Biochemist: The target is the crossover junction endodeoxyribonuclease RuvC from Methylacidiphilum.

Its sequence: MNKPIRILGIDPAIRKMGYGIVESNGDSVQLISYGVINGNGNDQVRRLRQLYDGLFEIVQKYVPEQVAMESVIFVQNRKTAIDMGAARGVALLLFSLKDLPVFEYSPRTVKIAATGRGSARKEQVSFMVRAILSLNYSPPADAADALAVALAHVHNLWNVRKGYDFIS

The starting nanobody, numbered sequentially along the chain: QLQLVESGGGLVQAGGSMRLSCAASGSISGYKMGWHRQAPGKQRELVAAISDRGTAYDDSVKGRFTISRDNTKNTVYLQMNSLKVEDTAVYYCARYRGVFFEFDYWGQGTQVTVSS

Folding the sequences together gives this model.
């Protein structure tokens, strides 16, 4: 049995950054924690500080060994892209300072890992995250997305065999 | 090679109840098990799952359906209460390998028809 690895998944955003922490040895997965870090107010500098401080506290408290992030494919709104880049930059700086390796996954890869389908709806992804982690309640949407990213990393680390889609 | 055989389906009136069974030809202990359904023209979807650590339900069936298992009989059950017309589907039992819902085995299905 492999030693467990603790993985922090994050869904970067300037106003609400989702996080999810799981632990896996490849044979099982355990939920450690999840939540949302809020960047309040209209001031980007304050929001970035709050995101950094929140992530710092999470890393200190749970001591993850690896980080998973969703990659950016396309953002049509220029301001949203800049804000997302700033939030990502703050997160990446923290992880660099803590010597945490970061792995990125496309939205499609995250959906395939959770559901077997790259075209899955968010509700299906949320349900499958709950089923994989044996949760009897729904995390906030941003936290569910971050957990899905963390689970994509677990899938990538330990998956020796491809899963097939559910038969449709 | 594991075989899964679903039974217990049939015709039922809306508001009624039905219990599905899934008999496995081998051990289900230590595996995730689940029930999927496929309505006509729709994709197959997971509706309930069970593991050693608990159960999970799709929101469309939560509070109405209960998944359970008897490891000594290698059987998984789906108790369906307060049935609705939209629950009409072929129901499939599945066993999964590992952490994710990647098929290991699944059955041939049992038809559930809910009439108004």

Structural biologist: Every structure and binding effect we discuss is computed rather than measured.

Biochemist: What does the binder swap R53→K in CDR2 do?

Structural biologist: Predicted binding is about the same, so the starting sequence remains the working design. Arginine hydrogen-bonds to the backbone of target V29, whereas lysine rests against target S134. A backbone hydrogen bond from binder Y57 to target R130 also disappears, with little net effect.

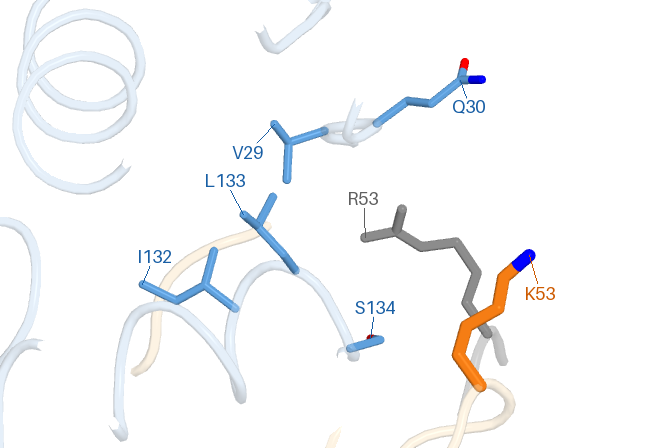
R53→K, with the old side chain in gray, the new one in orange, and target residues including V29 and S134 in blue. Here and below, any dashes link polar atoms that lie close in one sampled model; the text follows the consensus of the predictions, so the two can differ.

Biochemist: What about F100→Y in CDR3?

Structural biologist: That is expected to hurt badly, and F100 stays. Phenylalanine sits against target I132, L151, V154 and H155, a largely hydrophobic patch formed by helices. The tyrosine variant cannot be placed reliably. Its added hydroxyl may crowd the patch or be buried without a partner.

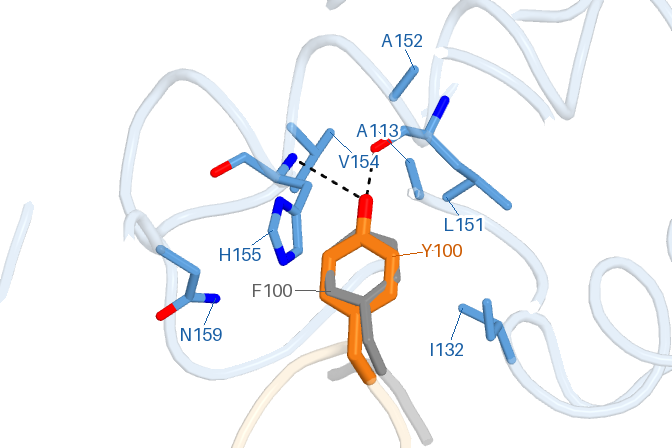
F100→Y near target I132, L151, V154 and H155.

Biochemist: And next door, F101→P?

Structural biologist: This variant is predicted to bind far worse and is dropped. F101 covers target M128, A131 and I132, while proline yields no dependable binding arrangement. It removes the ring and restricts the loop's backbone, and either could be responsible.

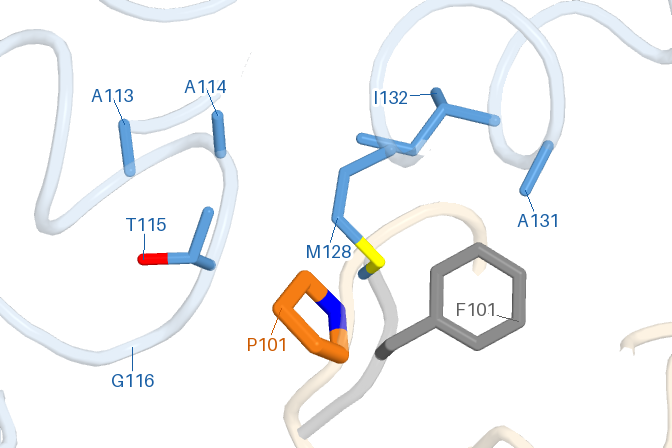
F101→P beside target M128, A131 and I132.

Biochemist: How does R97→N, earlier in CDR3, fare?

Structural biologist: The modelled interface is essentially unchanged, and the working design keeps arginine. R97 has no consistent target contact, and asparagine only grazes target K162, so there seems little to gain or lose.

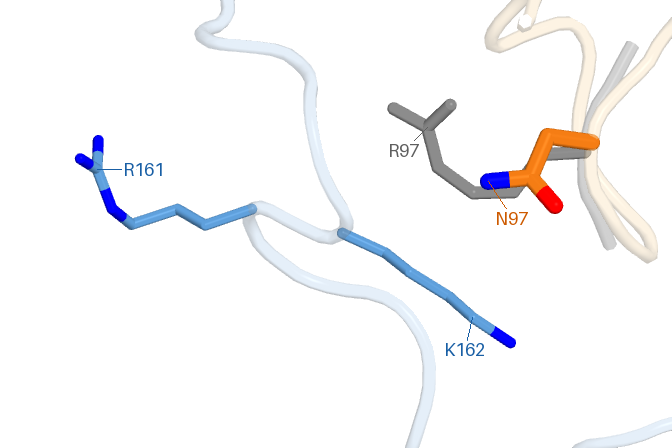
R97→N with target R161 and K162.

Biochemist: What happens with S51→N/G54→N in CDR2?

Structural biologist: The modelled interface deteriorates, so neither is kept. Binder S51 only brushes target S134, and G54 has no regular partner. Both asparagines pack against S134, with N51 hydrogen-bonding to that residue and N54 to its backbone. These added contacts don't explain the loss. Burying amides or giving up glycine's flexibility might cost more than the bonds return.

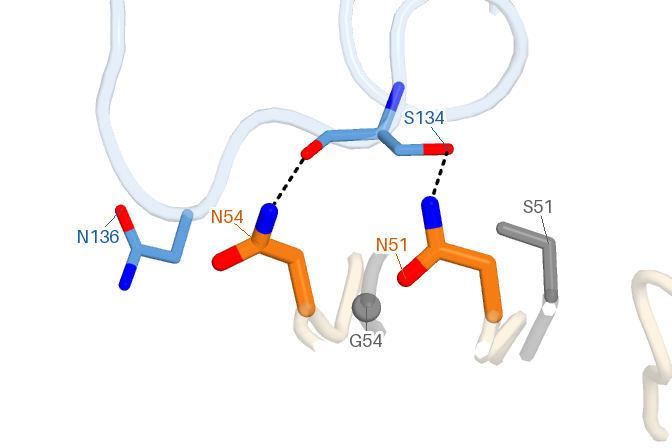
S51→N/G54→N near target S134 and N136.

Biochemist: What does F101→Y do?

Structural biologist: It is predicted to bind better and becomes the working design. Tyrosine preserves the packing on target M128, A131 and I132 and adds a hydrogen bond to the A131 backbone, a plausible source of the gain. The same added hydroxyl thus has opposite effects at binder positions 100 and 101.

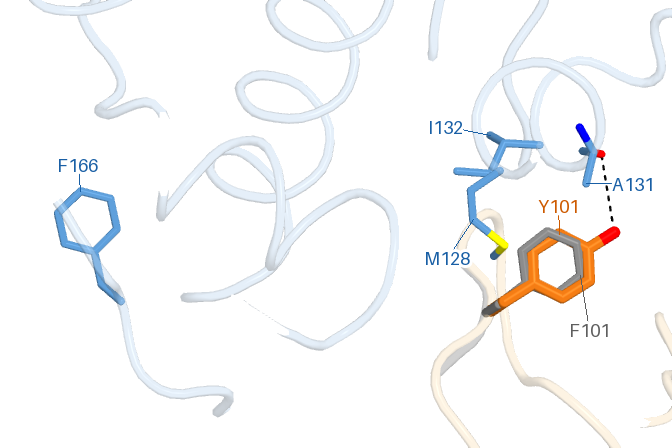
F101→Y against target M128, A131 and I132.

Biochemist: From there, what about Y101→E?

Structural biologist: The modelled interface deteriorates sharply, and tyrosine stays. In place of the ring's packing and hydrogen bond, there is no trustworthy fit. A carboxylate is probably ill suited to the nonpolar side chains of target M128, A131 and I132, which cannot replace the water it would shed.

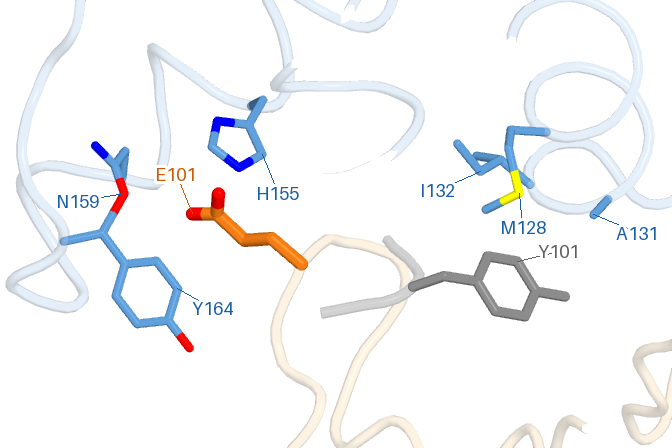
Y101→E laid onto the earlier design's pose, near target M128, A131 and I132.

Biochemist: And E102→G, also in CDR3?

Structural biologist: It is expected to hurt a great deal, so E102 is retained. Glutamate hydrogen-bonds to target H155, and with glycine the binder's placement becomes uncertain. Losing that bond could matter, as could loosening the loop that presents the neighbouring aromatic rings.

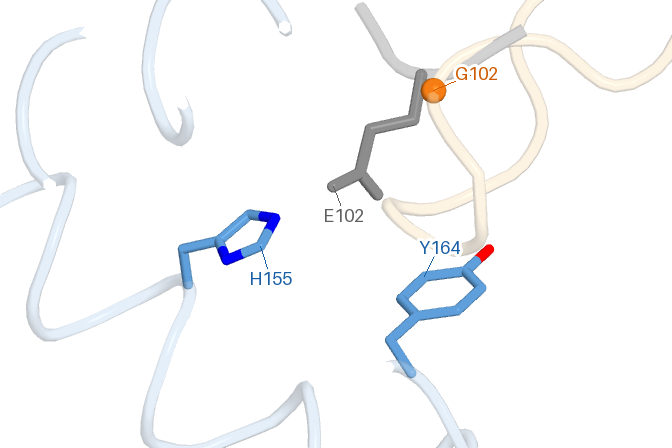
E102→G laid onto the earlier design's pose, with target H155 and Y164.

Biochemist: Over in CDR1, how does K32→I turn out?

Structural biologist: Predicted binding is far worse, and lysine stays. K32 hydrogen-bonds to the backbone of target I132 in the starting model, but only skims target A131 and I132 in the working design. The isoleucine variant has no convincing placement, a larger effect than such light contact explains.

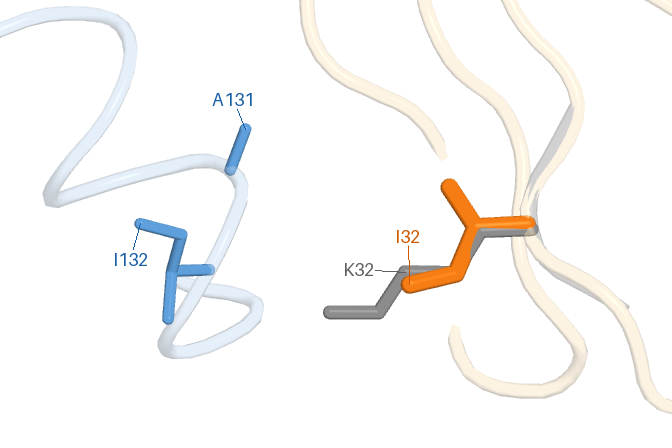
K32→I laid onto the earlier design's pose, beside target A131 and I132.

Biochemist: What comes of Y101→H?

Structural biologist: This too is predicted to bind much worse and is set aside. Tyrosine's contacts with target M128, A131 and I132 give way to an unresolved binding mode. Histidine is smaller and more polar, which suggests that a ring alone is not enough on this surface.

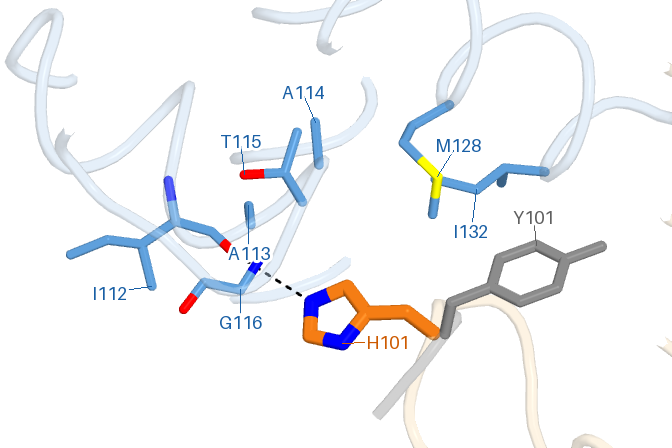
Y101→H near target A113, M128 and I132.

Biochemist: The next trial is A56→T/F103→P, in CDR2 and CDR3. What happens?

Structural biologist: The modelled interface improves, and both swaps enter the working design. Alanine touches target A131, while the larger threonine also reaches target F127 and R130. Neither residue at binder position 103 makes a lasting target contact. In the framework, R44 gains a backbone hydrogen bond to target R117, and E45 settles against target Q124. Fuller packing or a reshaped CDR3 could contribute, but the trial does not separate the swaps.

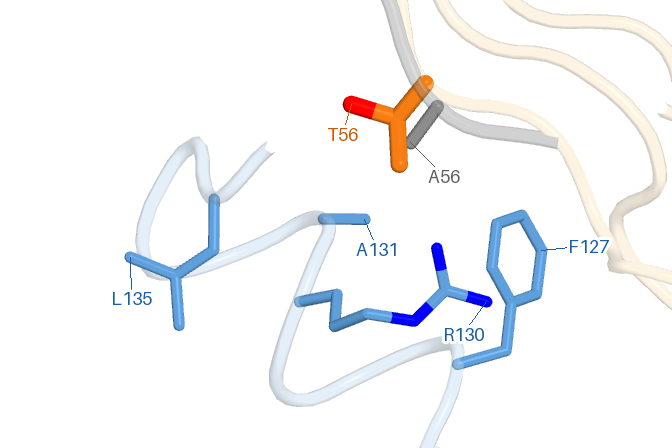
A56→T with target F127, R130 and A131.

Biochemist: And R53→N/T56→L, both in CDR2?

Structural biologist: Together they are expected to hurt severely, so neither carries forward. In the working design, R53 lies against target S134, and T56 against target F127, R130 and A131. The variant cannot be docked with any certainty. Leucine may be too bulky beside that helix, though losing arginine could also contribute.

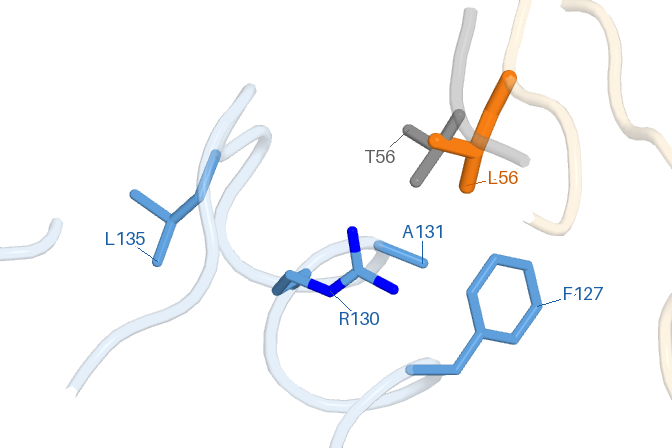
T56→L beside target F127, R130 and A131.

Biochemist: What is the effect of F100→V?

Structural biologist: The modelled interface deteriorates greatly, and phenylalanine remains. Its contacts with target I132, L151, V154 and H155 have no reliable counterpart in the variant. Valine is hydrophobic but probably too short to span the same patch.

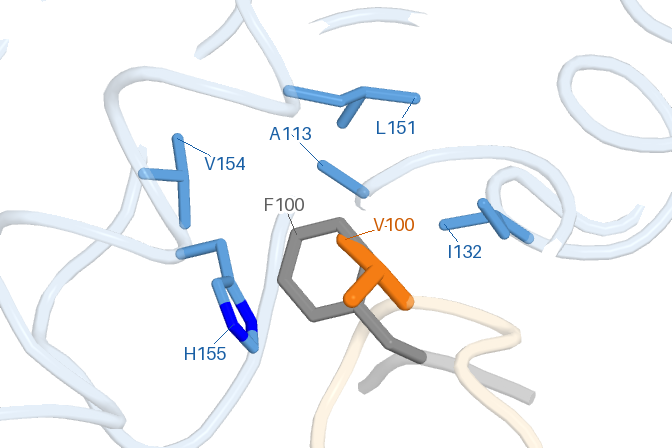
F100→V among target I132, L151, V154 and H155.

Biochemist: How about T56→A/Y101→N?

Structural biologist: That pair is predicted to bind worse and is not adopted. Alanine keeps only the contact with target A131. Asparagine packs on target M128 and hydrogen-bonds to its backbone, but lacks tyrosine's reach to A131 and I132. The binder also shifts, separating its Q43 from target R117 and its E45 from target Q124. Reduced packing is a likely cause, though each swap's share is unknown.

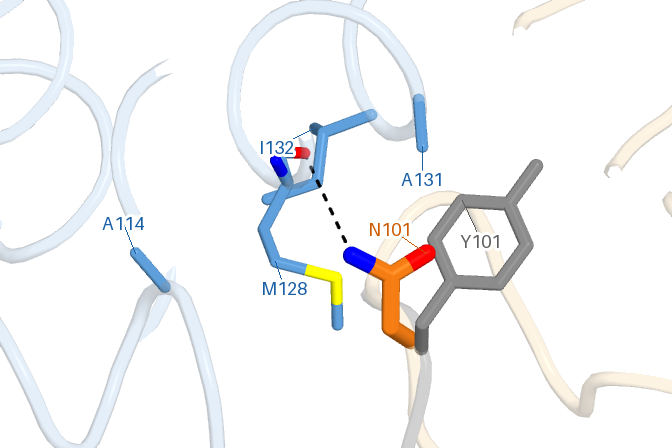
Y101→N near target M128, A131 and I132.

Biochemist: And Y101→D by itself?

Structural biologist: It is expected to hurt heavily, so tyrosine is kept. The ring lies across target M128, A131 and I132, whereas the aspartate variant finds no well-defined position. As with glutamate, a charge on this nonpolar surface is probably costly.

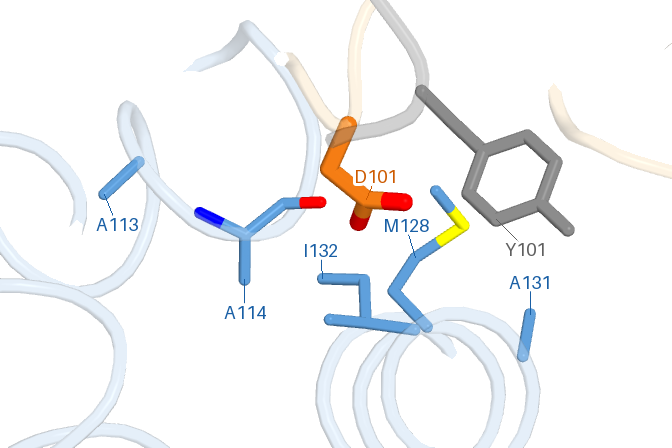
Y101→D laid onto the earlier design's pose, with target M128, A131 and I132.

Biochemist: What does D58→E in CDR2 do?

Structural biologist: It is expected to help, and it joins the working design. Both side chains pack against target F127, while binder T56 loses its packing on target F127 and R130. Glutamate's extra methylene may let it sit more comfortably with the same charge, but the contacts don't account for the gain.

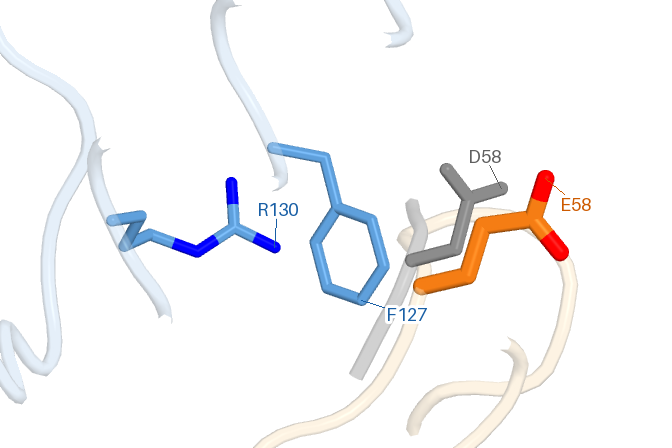
D58→E beside target F127 and R130.

Biochemist: What about F100→R?

Structural biologist: Predicted binding is much worse, and the swap is discarded. Phenylalanine nestles against target I132, L151, V154 and H155, but arginine gives no credible arrangement. Its flexible, charged side chain is presumably a poor match for that mostly hydrophobic patch.

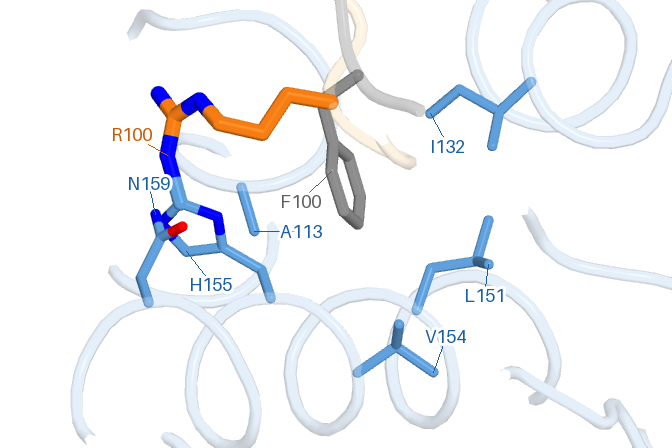
F100→R near target I132, L151, V154 and H155.

Biochemist: How does T56→L/F100→L fare?

Structural biologist: The modelled interface deteriorates by a wide margin, leaving the working design as it is. T56 rests on target A131 and F100 on its usual patch, while the variant's contacts cannot be assigned with confidence. Leucine might crowd position 56 or fail to replace the flat ring at 100. Neither swap appears alone, so the cause stays open.

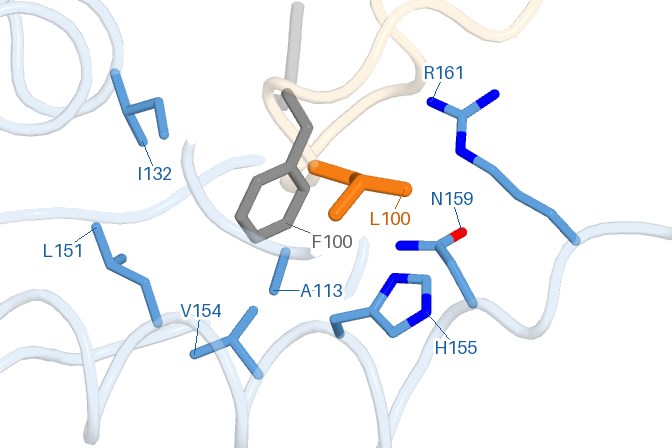
F100→L with target I132, L151, V154 and H155.

Biochemist: Which design comes out best overall?

Structural biologist: The one carrying A56→T/D58→E/F101→Y/F103→P. It is predicted to bind far better than the starting nanobody, and its interface is modelled with confidence.

Its sequence: QLQLVESGGGLVQAGGSMRLSCAASGSISGYKMGWHRQAPGKQRELVAAISDRGTTYEDSVKGRFTISRDNTKNTVYLQMNSLKVEDTAVYYCARYRGVFYEPDYWGQGTQVTVSS

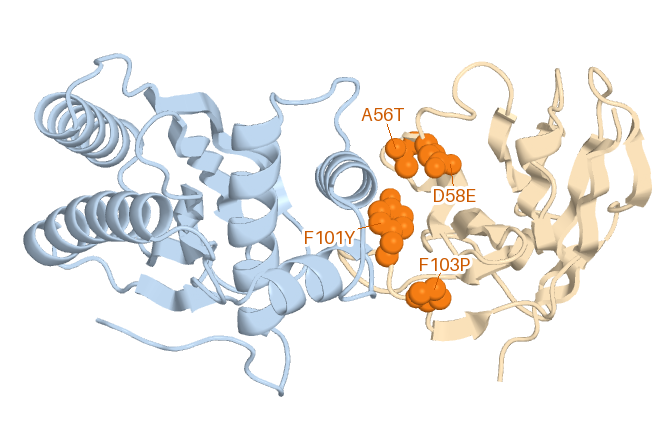
The whole final complex, with the target in pale blue, the binder in pale orange, and the side chains that differ from the start as orange spheres.

Biochemist: So what does this target want from a binder?

Structural biologist: The predictions favor neighbouring aromatic residues in CDR3: phenylalanine at 100 against target I132, L151, V154 and H155, and tyrosine, ahead of phenylalanine, at 101 against target M128, A131 and I132. Tyrosine's packing persists in the final model, although its hydrogen bond does not. They also favor keeping binder E102, which bonds to target H155, and binder K32, whose role is unclear.

In CDR2, the preference is for glutamate at 58 against target F127 and for threonine at 56 against target A131, the latter supported together with proline at CDR3 position 103. The framework contributes too, though no trial varies it. Binder E45 forms salt bridges with target R117 and R121, binder D59 pairs with target R130, and binder L46 covers target F127 and M128.

The predictions argue against a smaller, charged or hydroxyl-bearing side chain at 100, and against proline, acids or smaller polar residues at 101. Leucine at 56 and asparagines at 51 and 54 look unfavorable, but only on evidence from paired swaps. Extra hydrogen bonds alone do not ensure better predicted binding, and the favored designs all keep the aromatic packing intact.